Substitutions in a nanobody designed against a bacterial acyltransferase

A phenylalanine on a β-strand marks the chosen site on the target, a bacterial acyltransferase. Around it, loops present aliphatic side chains mixed with glycines and small polar residues. The structures and binding effects described here, however plausible, are computed predictions and have not been measured.

Target sequence: MNPSKLLKIRARHIYLATGLAYQYLRIVFYRLVSNATVVSNGVKYIQPVLTTGQGEIILGKCNLGVWPSPYFFNGYTHIEARSTESKIIIGDGVYINNNAVIVADRTCISIGANTLIGTEFTVYDSDFHDLHPDRRNSGTYKCLPVTIGDNVFIGSRVTVLKGVTIGKNSVVAAGSVLGISVPENTIAGGVPAKIIGHV

Starting nanobody sequence: QVQLVETGGGLVQPGGSLRLSCTASGFTYKFDTMHWVRQAPGKGLEWLSGIIIGNNLKFYADSVKGRFTISRDNAKNTLYLQMNSLQPDDTAVYFCAKSYEGIGPEDFDYWGQGTQVTVSS

Structure prediction before any mutation:
């Protein structure tokens, strides 16, 4: 074995170990600066997670973050129950990959048991701004709850818009912007998303 | 490093059945998806079916649902496609593909070499 090659192998292990230690410190820091009311039972923070806002966040026995996976070392997941009436519920057995953004403005976002959600997932229950130009900053925008069912698979870079229900066992293709509800056992995809197949 | 190797292609008469296999090396991630895709002569890629490794959820293009069945043997790390009621327009090169979290062909990270399926009298 080449001694120089052996030294490079040992150096990579040291750098990885250092990186994982730094990641742990980031996870602790995000837990310290999180200001939301969180009710949890067995949640695992694999990546840094910010939980913020005045509403309620309920975390079952779920995994937030994935190693190895993109963005592990430099990203974080943002979970915000913005208003006092908003609620975010993540069920047991759920795996959410790195860099998710989950914002419940005024209603409920729920994710059912055993659902797998890919990297860079985004979900909002809110328009955040009125669509009419004269009322854009008036605070009169619409919010509608989002329900993601049990045993759903959501690919990478999916955006789920307000009022969407995704039925159990359904699949959402990577890169989709989902503005319509998806029945159970159904595959949706595209921008804007449409039904493209069945389970 | 992931390698995908398809086997089981060949010549079959109309109405016949064929089972394709795809053996994968060196991976098992929960968010992986595996797929069958075909390319008929002079045509583009057509996605047929996929399976999600982490929950064994199976899904199909409407064009093949009811005729084709995807399955996986976890112990052998082998993906299968059972094709029934084959017709001449099923003639194509069939590919096994793998993606991290992807569903459509544009997101597939690894491809096998392909196996020829010919449906002819």

Numbering is sequential along each chain and follows no antibody scheme. Target residues are labelled as such; all others belong to the binder, whose three binding loops are CDR1, CDR2 and CDR3. Each candidate is made from, and compared with, the baseline, meaning the best design so far.

(1) Phe31Ile, Ile52Trp and Ile103Phe alter CDR1, CDR2 and CDR3, respectively. Phe31 lies against target Val66, Tyr95, Asn97 and Leu116 through Gly118. Both isoleucines touch target Phe153, and Ile103 also meets target Val171 and Ala173. Of the two designs, the better predicted binder is the baseline, by far. The candidate has no reliable placement, perhaps because it shrinks a well-surrounded side chain while crowding target Phe153.

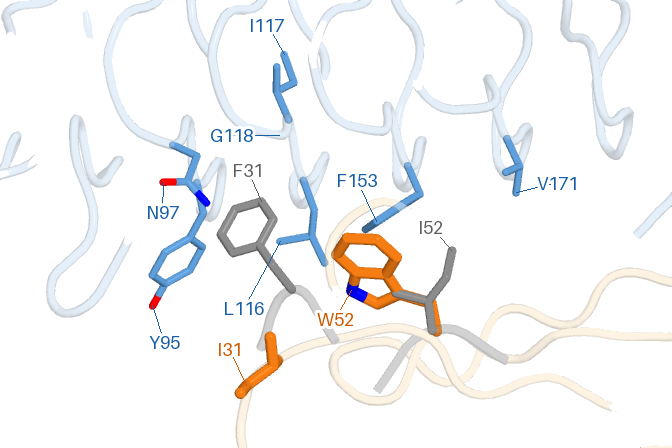
Phe31Ile and Ile52Trp overlaid on the baseline pose near target Tyr95, Leu116 and Phe153, with old side chains gray, new ones orange and target residues blue. Dashes in these pictures mark polar contacts in a single prediction; the text counts only contacts that most of the models share.

(2) Lys30Ser and Phe31Tyr in CDR1 accompany Glu101Ala and Ile103Leu in CDR3. Lys30, like Phe31, touches target Tyr95 and Leu116, while Glu101 hydrogen-bonds to target Asn97 and Thr119. The expectation is that this set greatly weakens binding. No dependable complex emerges. Alanine cannot make the hydrogen bonds of a carboxylate, but any of the four substitutions could contribute.

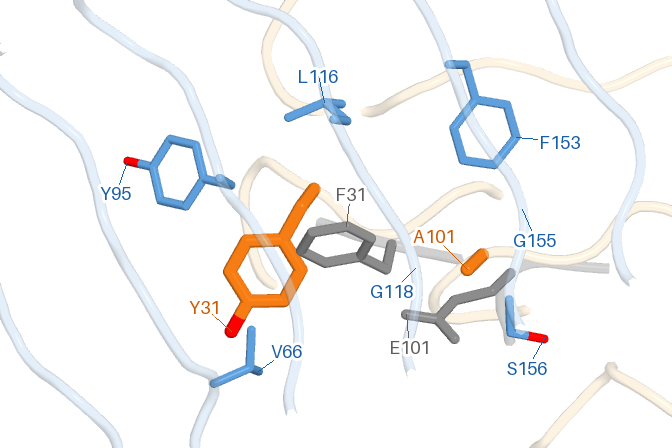
Phe31Tyr and Glu101Ala with target Val66, Tyr95, Gly118 and Ser156.

(3) Tyr29Ser in CDR1 joins Ile52Val and Asn55Met in CDR2. Tyr29 grazes target Pro68, Ile52 rests on target Phe153, and Asn55 touches target Leu116 and hydrogen-bonds to target Asn151. Computed against the baseline, the outcome is positive for binding, and all three are carried forward.

Met55 gives up the hydrogen bond but spans target Leu116, Asn151, Val152 and Phe153, and Val52 keeps its predecessor's contact. Ser29 makes no lasting contact, while Phe27 now settles on target Pro68. Flexible, nonpolar methionine plausibly suits this largely hydrophobic patch, although its effect is not isolated.

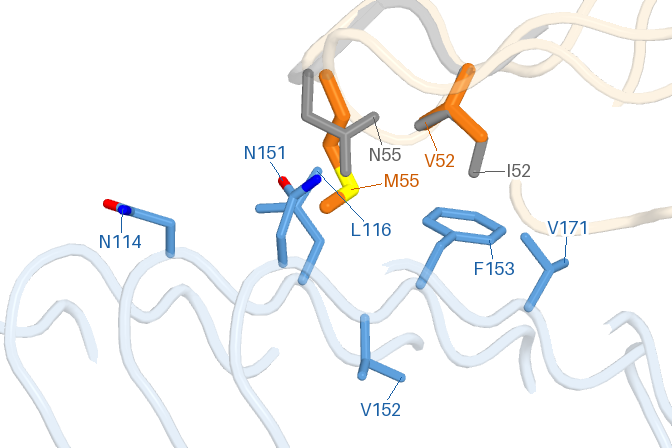
Asn55Met and Ile52Val with target Leu116, Asn151, Val152 and Phe153.

(4) Phe31Tyr, Val52Tyr, Gly54Gln and Glu101Arg span all three loops. Phe31 and Val52 contact target Tyr95 and Phe153, respectively, and Gly54 has no steady partner. Glu101 now also reaches target Gly155 and forms a main-chain hydrogen bond with target Ser156. The candidate shows much poorer predicted binding, and its position is unresolved. Arginine may be a poor match for groups that donate hydrogen bonds to glutamate, and the tyrosines may add crowding.

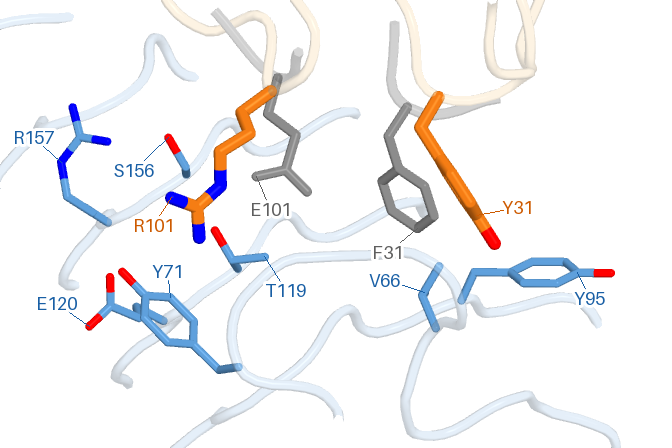
Glu101Arg and Phe31Tyr overlaid on the baseline pose near target Tyr95, Thr119, Ser156 and Arg157.

(5) Glu101Gly, Gly104Asn and Asp107Asn all fall in CDR3. Unlike the extensively bonded Glu101, Gly104 has no persistent contact, and Asp107 only brushes target Arg157 and Ala174. Swapped into the baseline, these substitutions are predicted to impair binding severely. No convincing bound arrangement remains. Loss of the glutamate's hydrogen bonds is a likely cause, though the loop also loses a second negative charge.

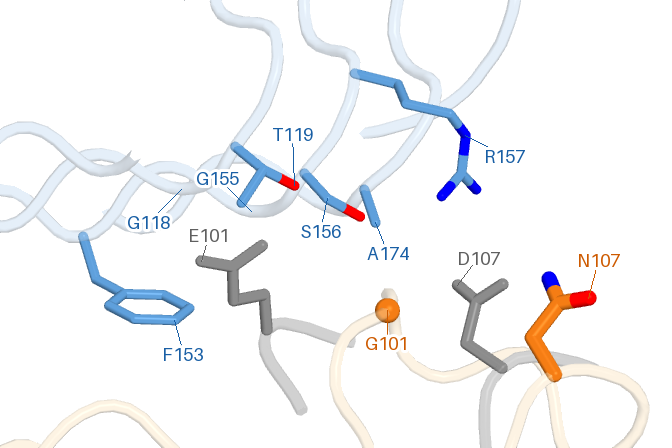
Glu101Gly and Asp107Asn overlaid on the baseline pose near target Thr119, Ser156, Arg157 and Ala174.

(6) Phe31Tyr and Glu101Gly recur with Leu57Ile, at a CDR2 position that contacts target Asn169, Val171 and Val199. Together they leave the modelled hold on the target far looser, with no trustworthy pose. Because two heavily engaged residues change at once, little can be inferred about the isoleucine.

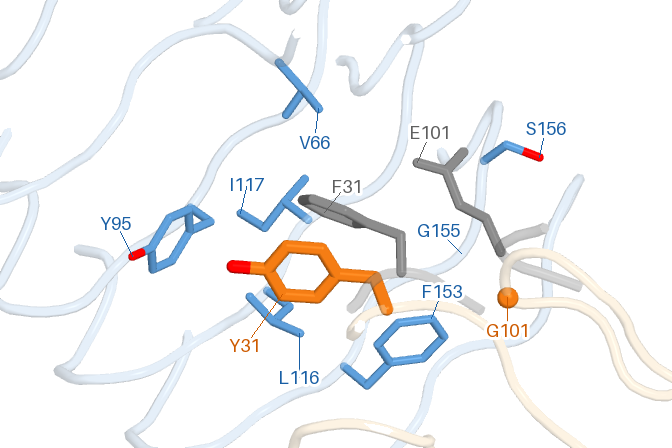
Glu101Gly and Phe31Tyr overlaid on the baseline pose near target Tyr95, Leu116, Gly155 and Ser156.

(7) Asp107Leu alone replaces the CDR3 acid that skims target Arg157 and Ala174. Between candidate and baseline, the better predicted binder is the baseline. Leu107 retains only a glancing contact with target Ala174, and Ile103 loses its packing against target Phe153 and Val171. The aspartate may help position the loop, possibly through attraction to the target arginine.

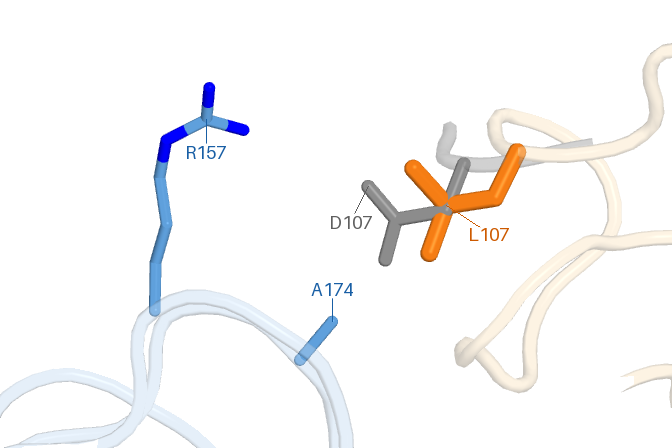
Asp107Leu with target Arg157 and Ala174.

(8) Phe31Tyr and Leu57Lys come with Gly102Lys and Asp107Glu. The first two replace residues resting on the patches around target Tyr95 and Val171, respectively; the others replace CDR3 residues that lightly touch target Ala174. The combination is expected to weaken binding greatly, and its contacts cannot be assigned. A charge on a partly hydrophobic patch, or a long side chain in place of glycine, could be responsible, as could the tyrosine.

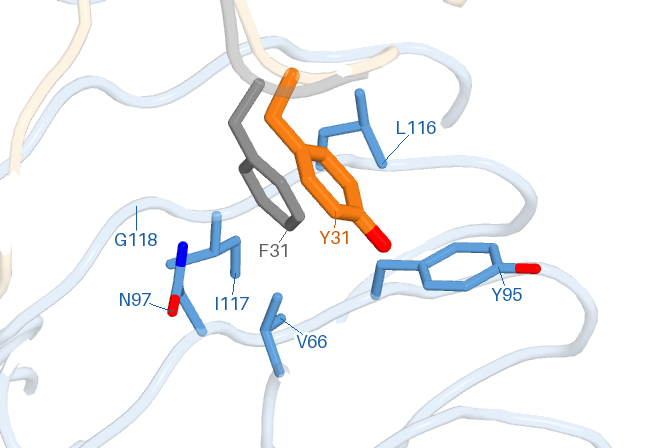
Phe31Tyr overlaid on the baseline pose near target Val66, Tyr95, Asn97 and Leu116.

(9) Val52Leu, Leu57Trp and Lys58Gln in CDR2 are combined with Gly102Lys. Val52 sits on target Phe153 and Leu57 on the patch around target Val171, while Lys58 and Gly102 graze target Val199 and Ala174, respectively. The computed outcome relative to the baseline is strongly negative. No well-defined complex forms in the prediction, possibly because three positions at the interface gain bulk together.

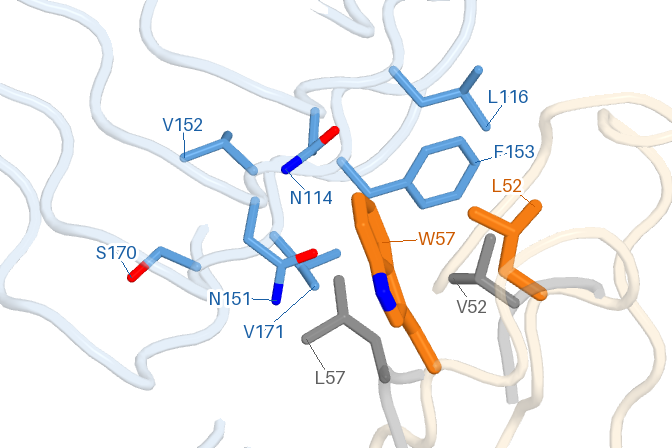
Leu57Trp and Val52Leu with target Asn151, Phe153 and Val171.

(10) Asn56Gly in CDR2 accompanies Tyr100Phe, Gly104Asn and Pro105Leu in CDR3. Of the old residues, only Tyr100 is steadily engaged, hydrogen-bonding to target Ser69 and Asn97. The candidate shows better predicted binding and becomes the baseline.

Phe100 lies against target Pro70, Asn104 just reaches target Ala173, and Gly56 and Leu105 remain unengaged. Glu101 gains a hydrogen bond to target Ser156, whereas Phe31 parts from target Leu116 and Ile103 from target Phe153. Removing the hydroxyl may let the ring settle on proline, a common partner for aromatic rings, but the gain cannot be assigned to one substitution.

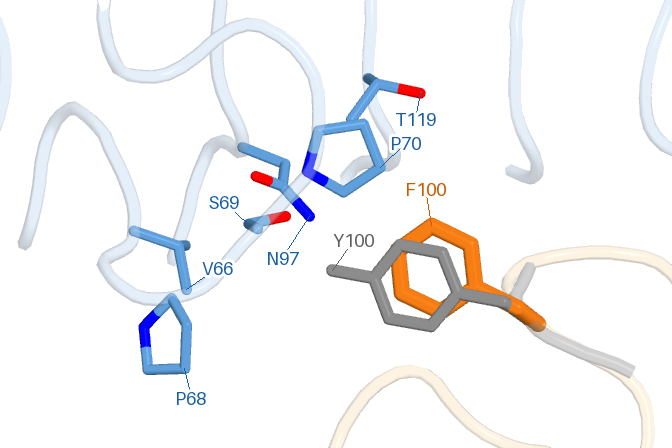
Tyr100Phe with target Ser69, Pro70, Asn97 and Thr119.

(11) Ser99Ala removes a hydroxyl from a CDR3 residue with no regular target contact. Introduced into the baseline, it boosts predicted binding and is retained. Ala99 likewise has no steady partner, although Phe31 regains target Leu116. Direct contacts do not explain the gain, which may reflect a better-seated loop.

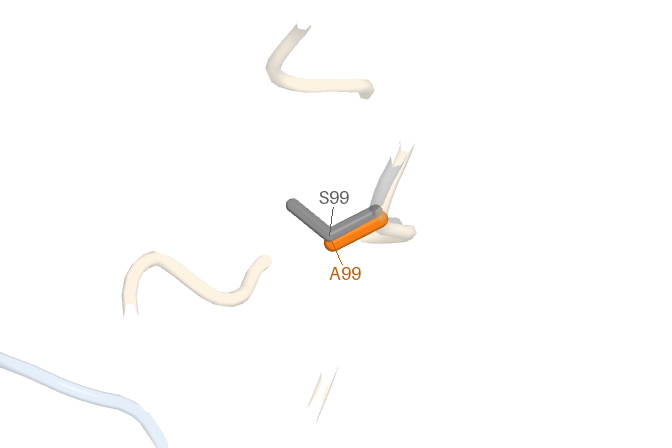
Ser99Ala, with no target residue near enough to be drawn.

(12) Phe31Trp enlarges the CDR1 ring that now contacts target Val66, Tyr95, Asn97, Leu116 and Ile117. It leaves the predicted hold looser than that of the baseline. Trp31 keeps the other partners but exchanges packing against target Ile117 for a hydrogen bond to its backbone. The larger indole probably fits less well, and the new bond does not appear to compensate.

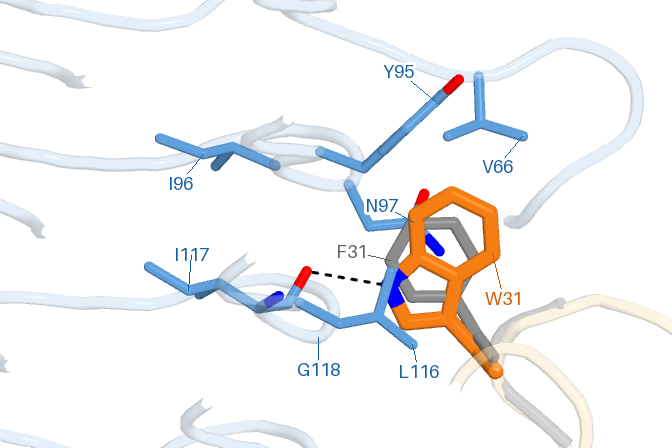
Phe31Trp with target Val66, Tyr95, Leu116 and Ile117.

(13) Phe31Arg puts a flexible cation in place of the same ring, between target Val66, Tyr95 and Leu116. Of the two designs, the baseline is predicted to bind far better. The candidate cannot be placed with confidence. This mostly nonpolar, uncharged patch probably offers little return for stripping water from arginine.

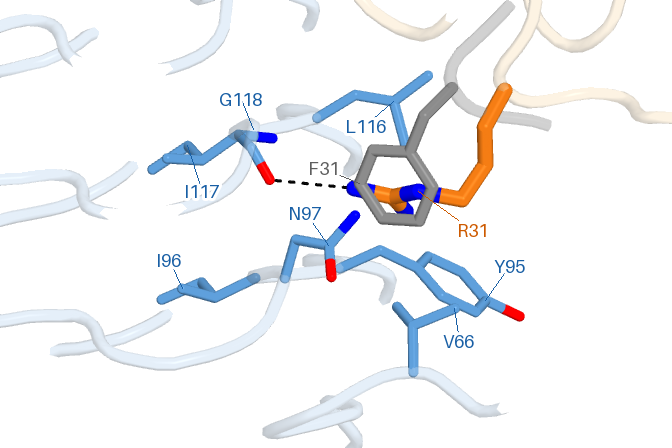
Phe31Arg with target Val66, Tyr95, Asn97 and Leu116.

(14) Phe100Leu replaces the CDR3 ring that now rests on target Pro70 and Thr119. The expected effect is much weaker binding. Leu100 holds no steady contact, and neighbouring Glu101 loses its packing against target Thr119 and Gly155 and a hydrogen bond to target Ser156. An aromatic ring here seems both to reach the target and to brace the glutamate, which hydrophobicity alone does not ensure.

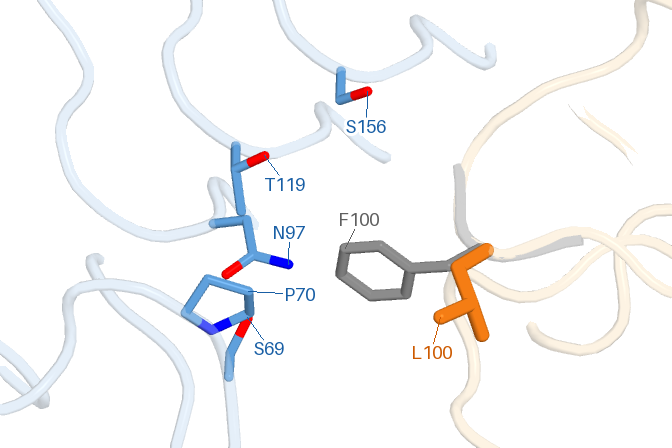
Phe100Leu with target Pro70, Thr119 and Ser156.

(15) Phe31Tyr is combined with Gly54Asn and Met55Gly. Phe31 and Met55 both touch target Leu116, with Met55 extending across target Asn151 through Phe153; Gly54 is unengaged. Computed against the baseline, the result is strongly negative, with no credible pose. Removing the methionine side chain would leave its patch uncovered, and the tyrosine hydroxyl may lack room, but the effects cannot be separated.

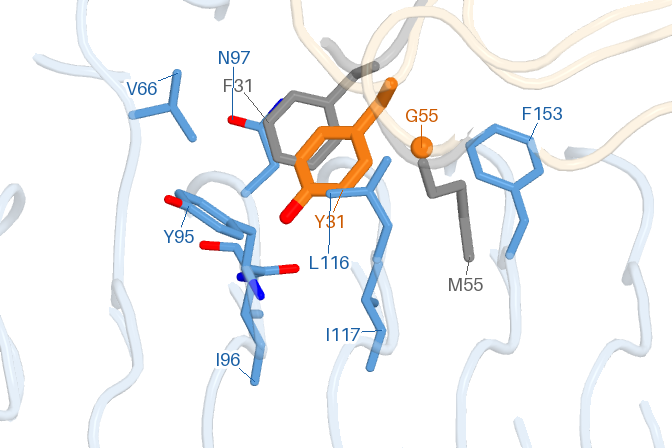
Phe31Tyr and Met55Gly overlaid on the baseline pose near target Tyr95, Leu116 and Phe153.

(16) Phe31Thr, Met55Val, Phe100Asn and Glu101Asn shorten side chains whose partners include target Tyr95, Phe153, Pro70 and Ser156, respectively. The candidate shows much poorer modelled binding and adopts no reliable position. The smaller residues presumably cannot maintain the packing and hydrogen bonds across the three loops.

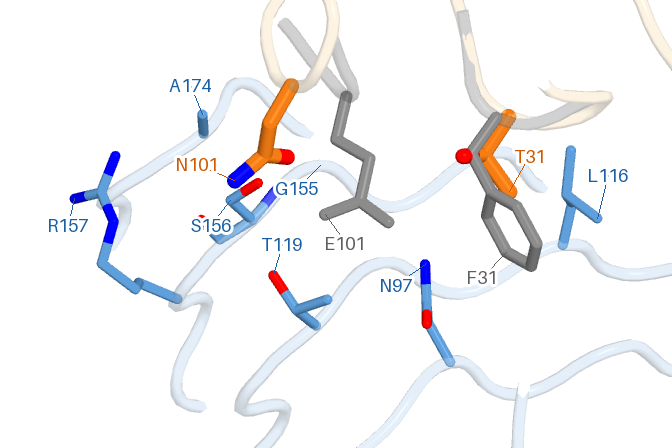
Glu101Asn and Phe31Thr overlaid on the baseline pose near target Asn97, Leu116, Thr119 and Ser156.

The best design overall is candidate 11, carrying Tyr29Ser, Ile52Val, Asn55Met, Asn56Gly, Ser99Ala, Tyr100Phe, Gly104Asn and Pro105Leu. It is predicted to bind far better than the starting nanobody, and its interface is modelled with confidence.

Final nanobody sequence: QVQLVETGGGLVQPGGSLRLSCTASGFTSKFDTMHWVRQAPGKGLEWLSGIVIGMGLKFYADSVKGRFTISRDNAKNTLYLQMNSLQPDDTAVYFCAKAFEGINLEDFDYWGQGTQVTVSS

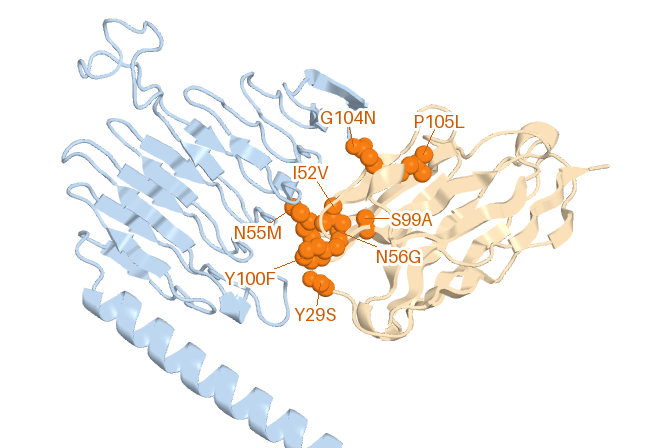
The whole final complex, with the target pale blue, the binder pale orange and side chains that differ from the start as orange spheres.

Against this target, the predictions favor two aromatic anchors and a hydrogen-bonding glutamate. Phenylalanine is preferred at position 31, against target Val66, Tyr95 and Leu116, and at position 100, against target Pro70. Glu101 bonds to target Asn97, Thr119 and Ser156; every candidate lacking it fares much worse, although it is never replaced alone. Around target Phe153 and Val171, moderately sized nonpolar side chains are favored, namely Val52, Met55, Leu57 and Ile103. Phe27, Lys30, Thr33 and Phe59 complete the packing, and alanine is preferred to serine at position 99.

The predictions argue against tryptophan and especially arginine at position 31, and against leucine at 100 or 107. Less certainly, since these appear only in combinations, they also disfavor tyrosine at 31, bulky aromatics at 52 or 57, glycine or valine at 55, and lysine at 57 or 102.